User: What is the target?

Advisor: It is a bacterial DUF3797 domain-containing protein, or possibly one domain of it. The site spans a helical stretch near its N-terminus, the loop that follows, and nearby strand and helix residues.

User: Here are the sequences.

Target: MNAMDFLRISPLINDCPNCSNQFVGNGEGTLEVDENIVKRTCKCGFNFEYDVNNGVSKKKIKQVIDEALNNL

Starting nanobody: EVQLVESGGGVVQPGGSLRLSCAASGFTITDYHMSWVRQAPGKGPEWVSRISPGDGTTYYADSVKGRFTISRDNSKNTLYLQMNSLRPEDTALYYCARWGPGDPDTVSSSQGTLVTVSS

Here is the predicted structure of the unmutated complex.
């Protein structure tokens, strides 16, 4: 995954979509990349993964966010 | 026009130190989350550090805690990353970025500065 794809995705998930926690690190949550997958976790239980091979569009990313919120 | 221009990258031996600078124009850095992101050769991007708007609470990835310090100089509208005790795995292109909740089309970043940690 290149840095531009990461920078396009991260603003949508840096603040936790479930609890609005703005903090990543220090035990508050994670924001990581595994090959082509962006992973966001929060101590509130939110867990997000997005494969950039699906395309980097706001609509698709928001659909995956909504699915993750529904699984809480 | 929003611009982020970074400098301070280079080649350093393990255990060495570097300070990266990121000069911002077109916005006030204390109004936004400011971040450092890096990408090592052959790896995905990694968030490194963030400083919050206003009071400037700082956050670090576990991989750099205790070695890296994010700071800013509001009179120069400039973000810094002090990197101490550098390791070969810190070798990467380092980007500064303005982040906030909302539209990915409004994210701004620098073009990157290369840090190479090699004996």
């Amino acid at each position: 995954m290149n840095a531009m794809d990461f920078l396009r995705i991260s603003p949508l998930i840096n603040d936790c979509p479930n609890c609005s926690n703005q903090f990543v690190g220090n035990g508050e949550g994670t924001l990581e990349v595994d090959e082509n997958i962006v992973k966001r976790t929060c101590k509130c239980g939110f867990n997000f993964e997005y494969d950039v091979n699906n395309g980097v569009s706001k609509k698709k990313i928001k659909q995956v966010i909504d699915e993750a919120l529904n699984n809480l | 026009e929003v611009q982020l221009v970074e400098s301070g990258g280079g080649v350093v031996q393990p255990g060495g130190s570097l300070r990266l600078s990121c000069a911002a124009s077109g916005f006030t850095i204390t109004d936004y989350h400011m971040s450092w992101v890096r990408q090592a050769p052959g790896k995905g991007p990694e968030w490194v550090s963030r400083i919050s708007p206003g009071d400037g609470t700082t956050y670090y990835a576990d991989s750099v805690k205790g070695r890296f310090t994010i700071s800013r100089d509001n009179s120069k509208n400039t973000l810094y990353l002090q990197m101490n005790s550098l390791r070969p795995e810190d070798t990467a292109l380092y980007y500064c970025a303005r982040w906030g909740p909302g539209d990915p089309d409004t994210v701004s970043s620098s073009q990157g500065t290369l840090v190479t940690v090699s004996s």

How should I read the outcomes?

Advisor: Every structure and binding effect here is predicted, with none measured. Numbering runs sequentially along each chain, without an antibody scheme, and residues are the nanobody's unless assigned to the target.

User: What comes of Thr58 to Ser with Val107 to Tyr?

Advisor: Predicted affinity decreases. Val107 rests against target Leu7, while Thr58 has no steady contact. The variant cannot be placed confidently. Tyrosine may be too bulky there, but the two replacements are not separated.

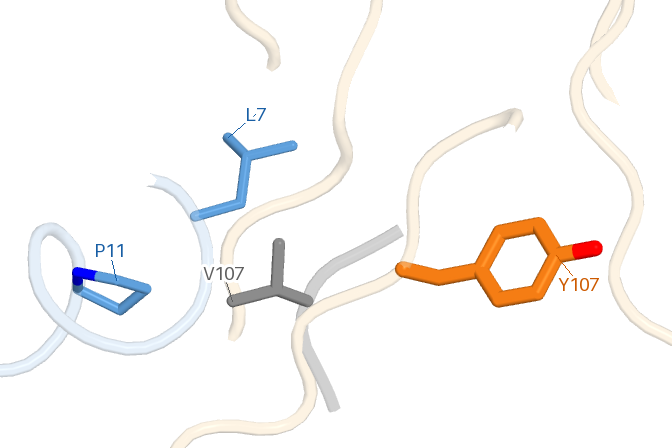
Val107 to Tyr beside target Leu7 and Pro11, with the old side chain gray, the new one orange and target residues blue. Here and below, any dashes link polar atoms that lie close in one sampled model; only those that persist from model to model count as bonds in the text.

User: And Met34 to Leu, in CDR1?

Advisor: It is predicted to strengthen binding, giving the current lead. Neither side chain steadily touches the target, so the contacts do not explain the gain.

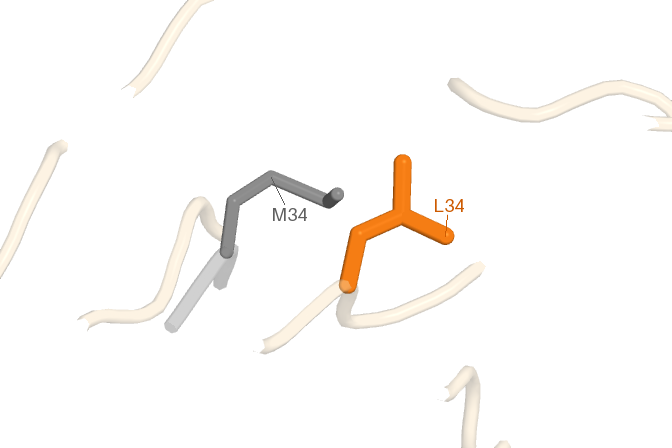
Met34 to Leu, with no target residue close enough to draw.

User: What about Arg50 to Ser, in CDR2?

Advisor: Predicted affinity decreases sharply. Arg50 forms a salt bridge with target Asp15 and hydrogen bonds to target Asn14 and the Gln22 backbone. Short, neutral serine probably cannot supply that network, and no reliable pose emerges.

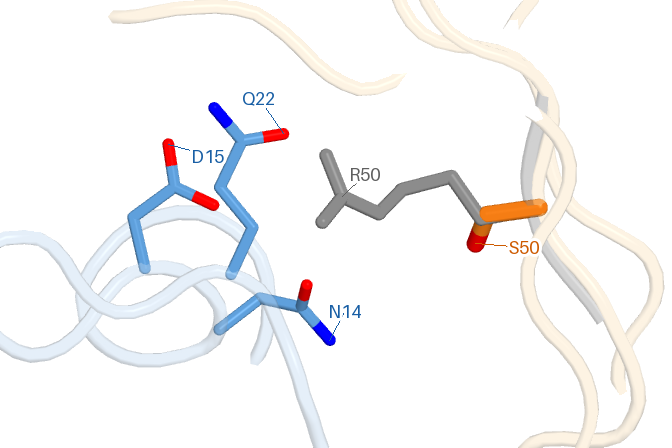
Arg50 to Ser, laid onto the earlier pose, near target Asn14, Asp15 and Gln22.

User: How do Gly100 to Leu and Pro101 to Lys fare?

Advisor: They are predicted to improve binding, and both are kept. Neither old residue had a steady contact. Now Leu100 grazes target Pro11 and Lys101 pairs with negatively charged target Asp15. The Gly102 backbone gains hydrogen bonds to target Pro11 and Lys58, and Arg50 gains one to target Gln22, although Asp103 loses its salt bridge to target Lys58. Both charge pairing and a reseated loop may contribute.

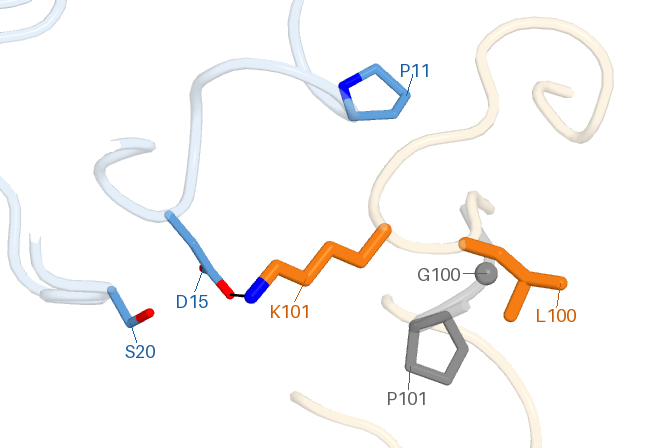
Gly100 to Leu and Pro101 to Lys near target Pro11, Asp15 and Ser20.

User: What follows from Trp99 to Phe with Gly102 to Ile?

Advisor: This is a far poorer predicted binder. The smaller ring keeps target Pro11 but loses Asn14, and Ile102 trades glycine's backbone hydrogen bonds for glancing contacts. Arg50 and Pro104 lose hydrogen bonds too, suggesting a wider disturbance.

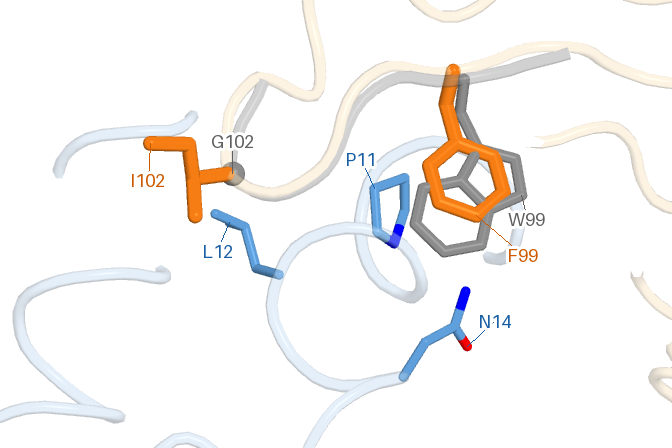
Trp99 to Phe and Gly102 to Ile near target Pro11, Leu12 and Asn14.

User: And Lys101 to Phe with Val107 to Leu?

Advisor: The pair is predicted to be very harmful. Phenylalanine cannot reproduce the salt bridge to target Asp15, and leucine may crowd valine's place against target Leu7 and Pro11. With no dependable pose, either explanation is tentative.

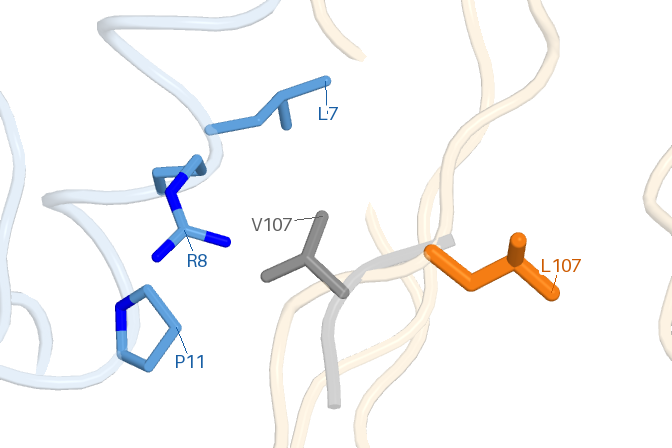
Val107 to Leu, laid onto the earlier pose, near target Leu7, Arg8 and Pro11.

User: What does Pro104 to Ser do?

Advisor: It is predicted to be harmless, and the current lead stays. Proline touches target Arg8, Leu12 and Lys58, with a backbone hydrogen bond to that arginine. Serine retains only target Leu12, and Arg50 also loses contacts, so the contacts do not explain the even result.

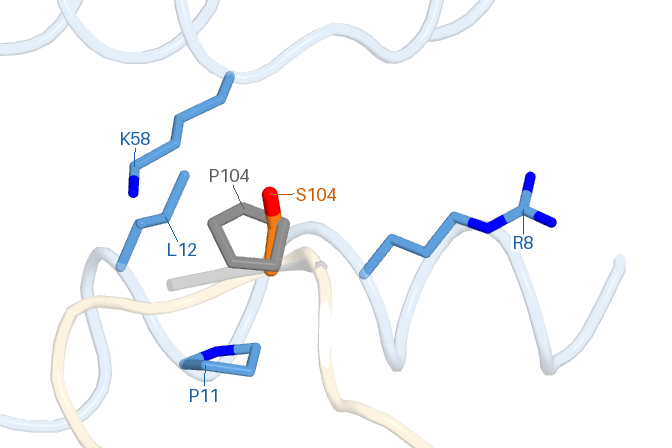
Pro104 to Ser among target Arg8, Pro11, Leu12 and Lys58.

User: How about Lys101 to Thr and Val107 to Ala?

Advisor: Predicted affinity is about unchanged, and neither is kept. Threonine substitutes a hydrogen bond for the salt bridge to target Asp15, while alanine only brushes target Leu7 and Pro11. New contacts from Arg50 and Ser52 to target Gln22 may offset the thinner packing.

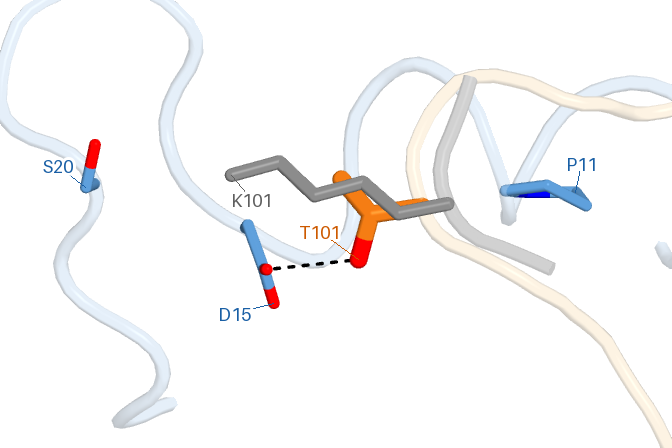
Lys101 to Thr near target Pro11, Asp15 and Ser20.

User: And Asp103 to Tyr?

Advisor: It is predicted to weaken binding greatly. Aspartate only skims target Pro11, yet the variant has no trustworthy pose. Perhaps the loop cannot accommodate a ring here, or needs the negative charge.

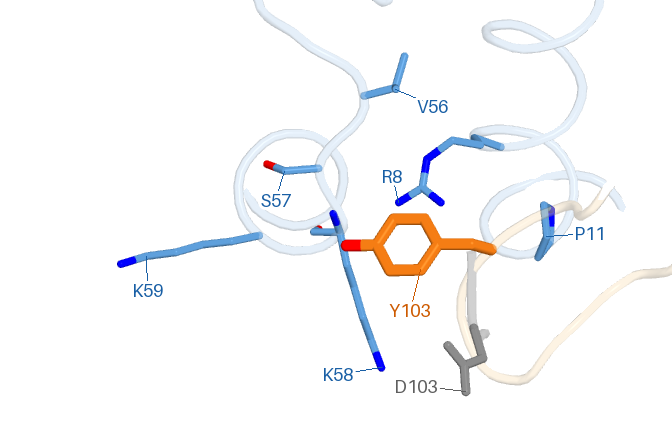
Asp103 to Tyr, laid onto the earlier pose, near target Arg8, Pro11 and Lys58.

User: What happens with Ser52 to Thr and Thr57 to Arg, in CDR2?

Advisor: Predicted affinity increases, and both enter the current lead. Position 52 still just reaches target Gln22. Thr57 had no steady contact, but the longer Arg57 hydrogen bonds to that glutamine, while Arg50 loses a bond to it. The added reach may help, though neither replacement is tested alone.

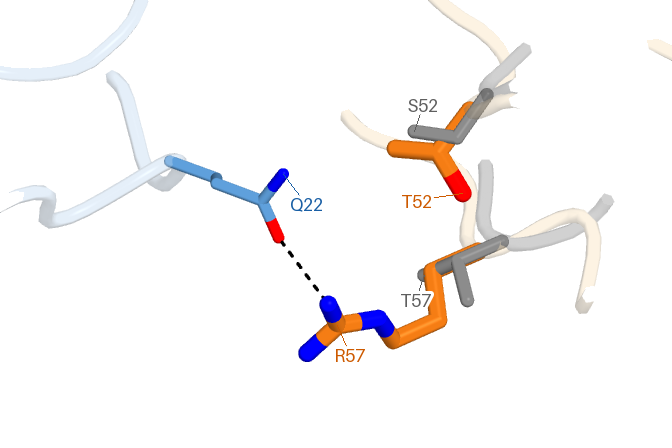
Ser52 to Thr and Thr57 to Arg beside target Gln22.

User: And Tyr59 to Leu with Trp99 to Phe?

Advisor: Predicted binding holds roughly level, so the current lead stands. Leu59 still lies against target Gln22 and Phe23 but lacks tyrosine's hydrogen bond. Phe99 keeps both target Pro11 and Asn14 this time. Preserved packing may suffice, even though Arg50 loses contacts.

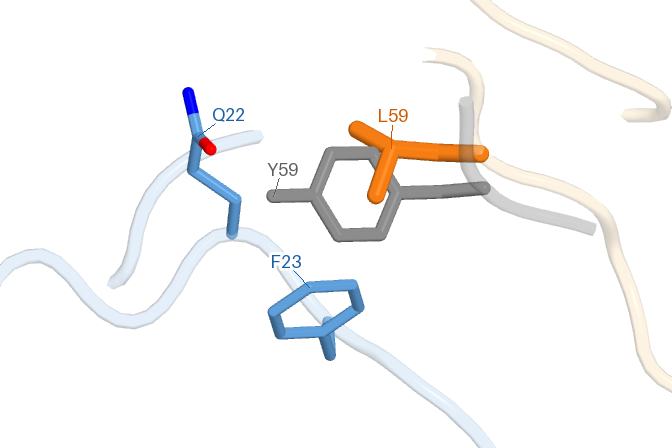
Tyr59 to Leu beside target Gln22 and Phe23.

User: What about His33 to Thr with Asp103 to Trp?

Advisor: They are predicted to impair binding severely. His33 lightly touches target Gln22, as Asp103 does target Pro11, and the variant's placement is uncertain. The earlier tyrosine result suggests trouble with a large ring at 103, without clearing Thr33.

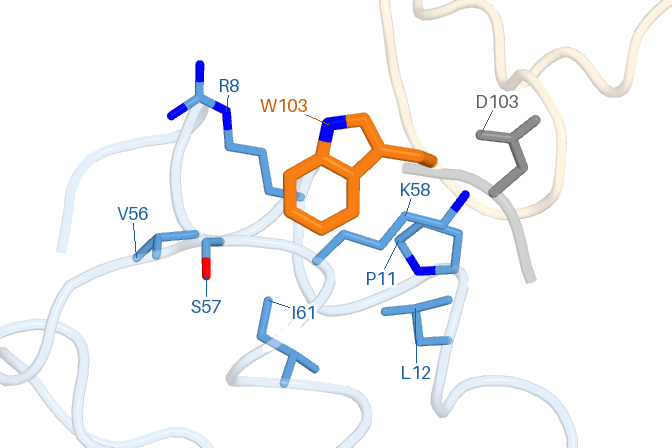
Asp103 to Trp near target Arg8, Pro11, Leu12 and Lys58.

User: How does the round with Trp99 to Tyr and Lys101 to Leu go?

Advisor: Predicted affinity decreases steeply. Tyr99 keeps target Pro11 and hydrogen bonds to target Asn14, but Leu101 meets target Asp15 without a salt bridge. A nonpolar group against that charge may be costly, as may the hydrogen bonds that Arg50 and Arg57 lose to target Gln22.

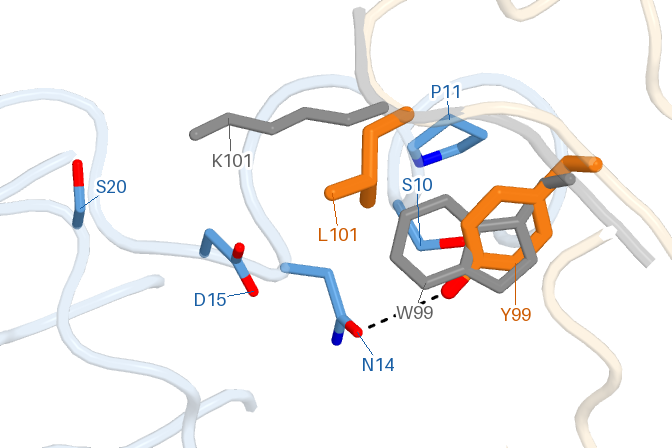
Trp99 to Tyr and Lys101 to Leu near target Pro11, Asn14 and Asp15.

User: And Pro104 to Thr with Val107 to Ile?

Advisor: That makes a poorer predicted binder. Thr104 keeps target Leu12 but loses Arg8 and Lys58, and Ile107 keeps target Leu7 but loses Pro11. Asp105 also loses a salt bridge to target Arg8. Since serine was tolerated at 104, losing proline alone seems an insufficient explanation.

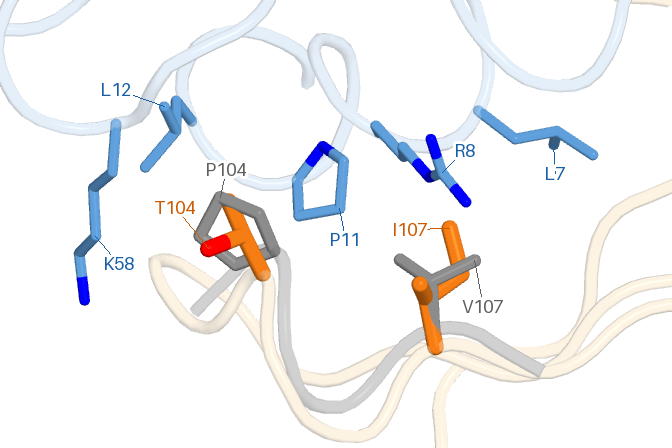
Pro104 to Thr and Val107 to Ile near target Leu7, Arg8, Pro11, Leu12 and Lys58.

User: What of Lys101 to Tyr with Pro104 to His?

Advisor: Together they are predicted to weaken binding greatly. Tyr101 hydrogen bonds to target Asp15 in place of the salt bridge, and His104 reduces proline's contacts to a graze of target Lys58. Arg50 and Gly102 lose hydrogen bonds to target Asn14 and Pro11 respectively, so the larger rings may displace the loop.

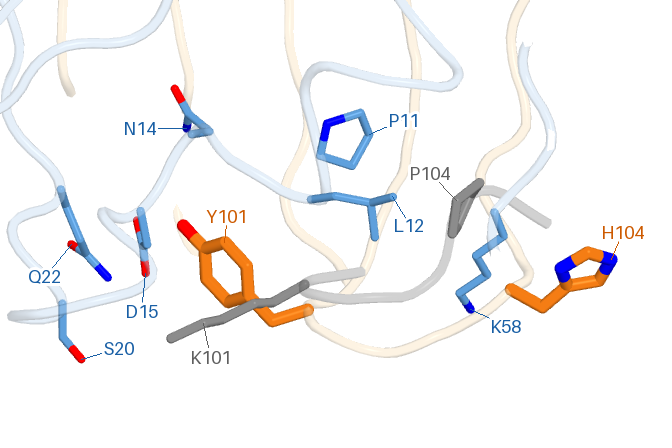
Lys101 to Tyr and Pro104 to His near target Pro11, Leu12, Asp15 and Lys58.

User: And His33 to Asn with Thr106 to Asp?

Advisor: These are predicted to be helpful, and both are carried forward. Position 33 gives up its faint touch on target Gln22, and 106 has no steady contact before or after. Arg50 and Val107 even lose contacts, leaving the gain unexplained.

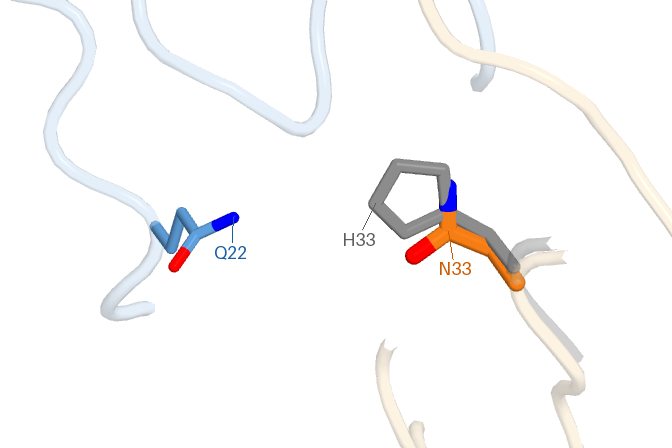
His33 to Asn near target Gln22.

User: What does Gly102 to Ile do alone?

Advisor: It is predicted to impair binding. Glycine's backbone hydrogen bonds to target Pro11 and Lys58 disappear, and isoleucine makes no lasting contact. Glycine probably permits a backbone shape or close approach that a branched residue resists.

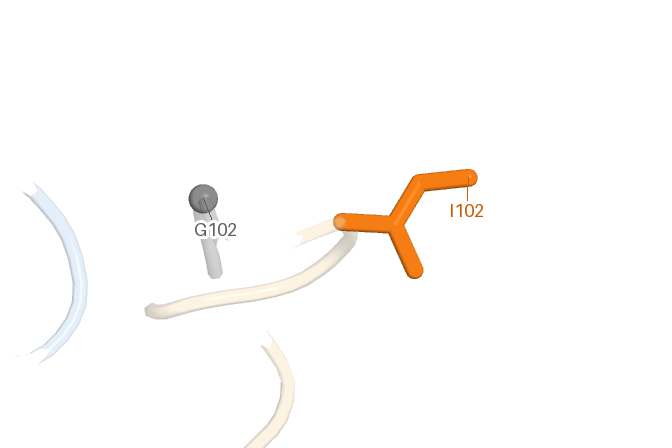
Gly102 to Ile, with the old binder laid onto the new pose and no target residue close enough to draw.

User: How about Ile29 to Phe with Lys101 to Pro?

Advisor: Predicted affinity stays about the same, and neither is adopted. Position 29, in CDR1, has no steady contact either way. Pro101 merely brushes target Pro11 and Asp15, so the lysine salt bridge appears dispensable in this setting.

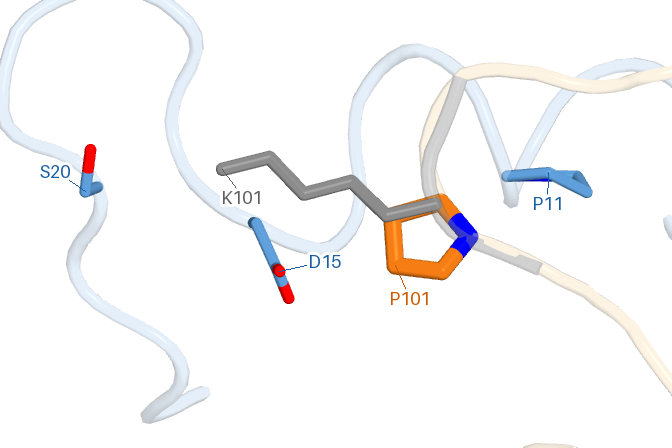
Lys101 to Pro near target Pro11, Asp15 and Ser20.

User: And Leu100 to Lys with Lys101 to Pro?

Advisor: This pair is predicted to be harmful. Both positions lose their target contacts, Gly102 loses its hydrogen bonds, and Ala97 leaves target Leu7. Pro101 was tolerated in the previous round, which points toward Lys100 or the combination.

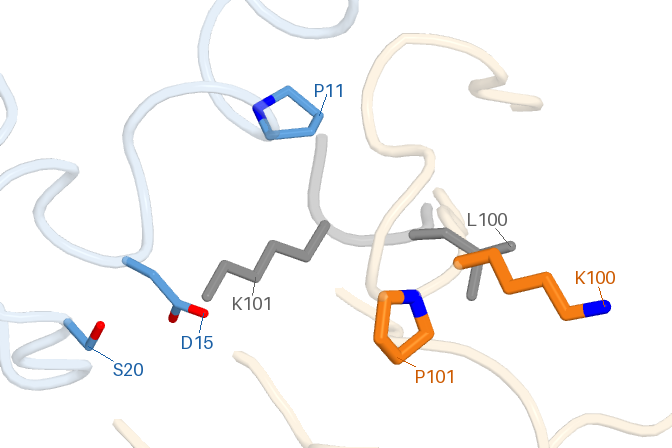
Leu100 to Lys and Lys101 to Pro near target Pro11, Asp15 and Ser20.

User: Which design comes out best overall?

Advisor: The current lead, carrying Asn33, Leu34, Thr52, Arg57, Leu100, Lys101 and Asp106, is a far better predicted binder than the start, with a confidently modelled interface.

Its sequence: EVQLVESGGGVVQPGGSLRLSCAASGFTITDYNLSWVRQAPGKGPEWVSRITPGDGRTYYADSVKGRFTISRDNSKNTLYLQMNSLRPEDTALYYCARWLKGDPDDVSSSQGTLVTVSS

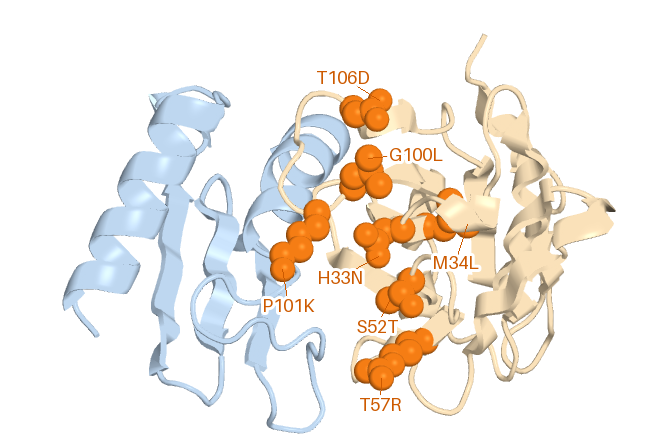
The final complex, with the target pale blue, the binder pale orange and side chains that differ from the start as orange spheres.

User: What does this target want from a binder?

Advisor: The predictions favor a hydrophobic face with polar partners beside it. Val37, Pro45, Trp47, Tyr95 and Ala97 cover a patch including target Ala3, Phe6, Leu7 and Val24, while Gln39 and Asp62 hydrogen bond to the target backbone. None of these is varied here.

Among the tested positions, they favor long, positive Arg50 toward target Asn14 and Asp15, glycine at 102 for backbone hydrogen bonding, and tryptophan at 99 against target Pro11, with mixed results for phenylalanine. Tyrosine or leucine at 59 covers target Gln22 and Phe23. Lysine suits 101, although threonine and proline each pass in one pairing, and proline or serine suits 104.

They argue against serine at 50, isoleucine at 102 and aromatic rings at 103. On the weaker evidence of paired replacements, they also favor keeping leucine at 100 and avoiding bulky uncharged residues at 101 or anything larger than valine at 107.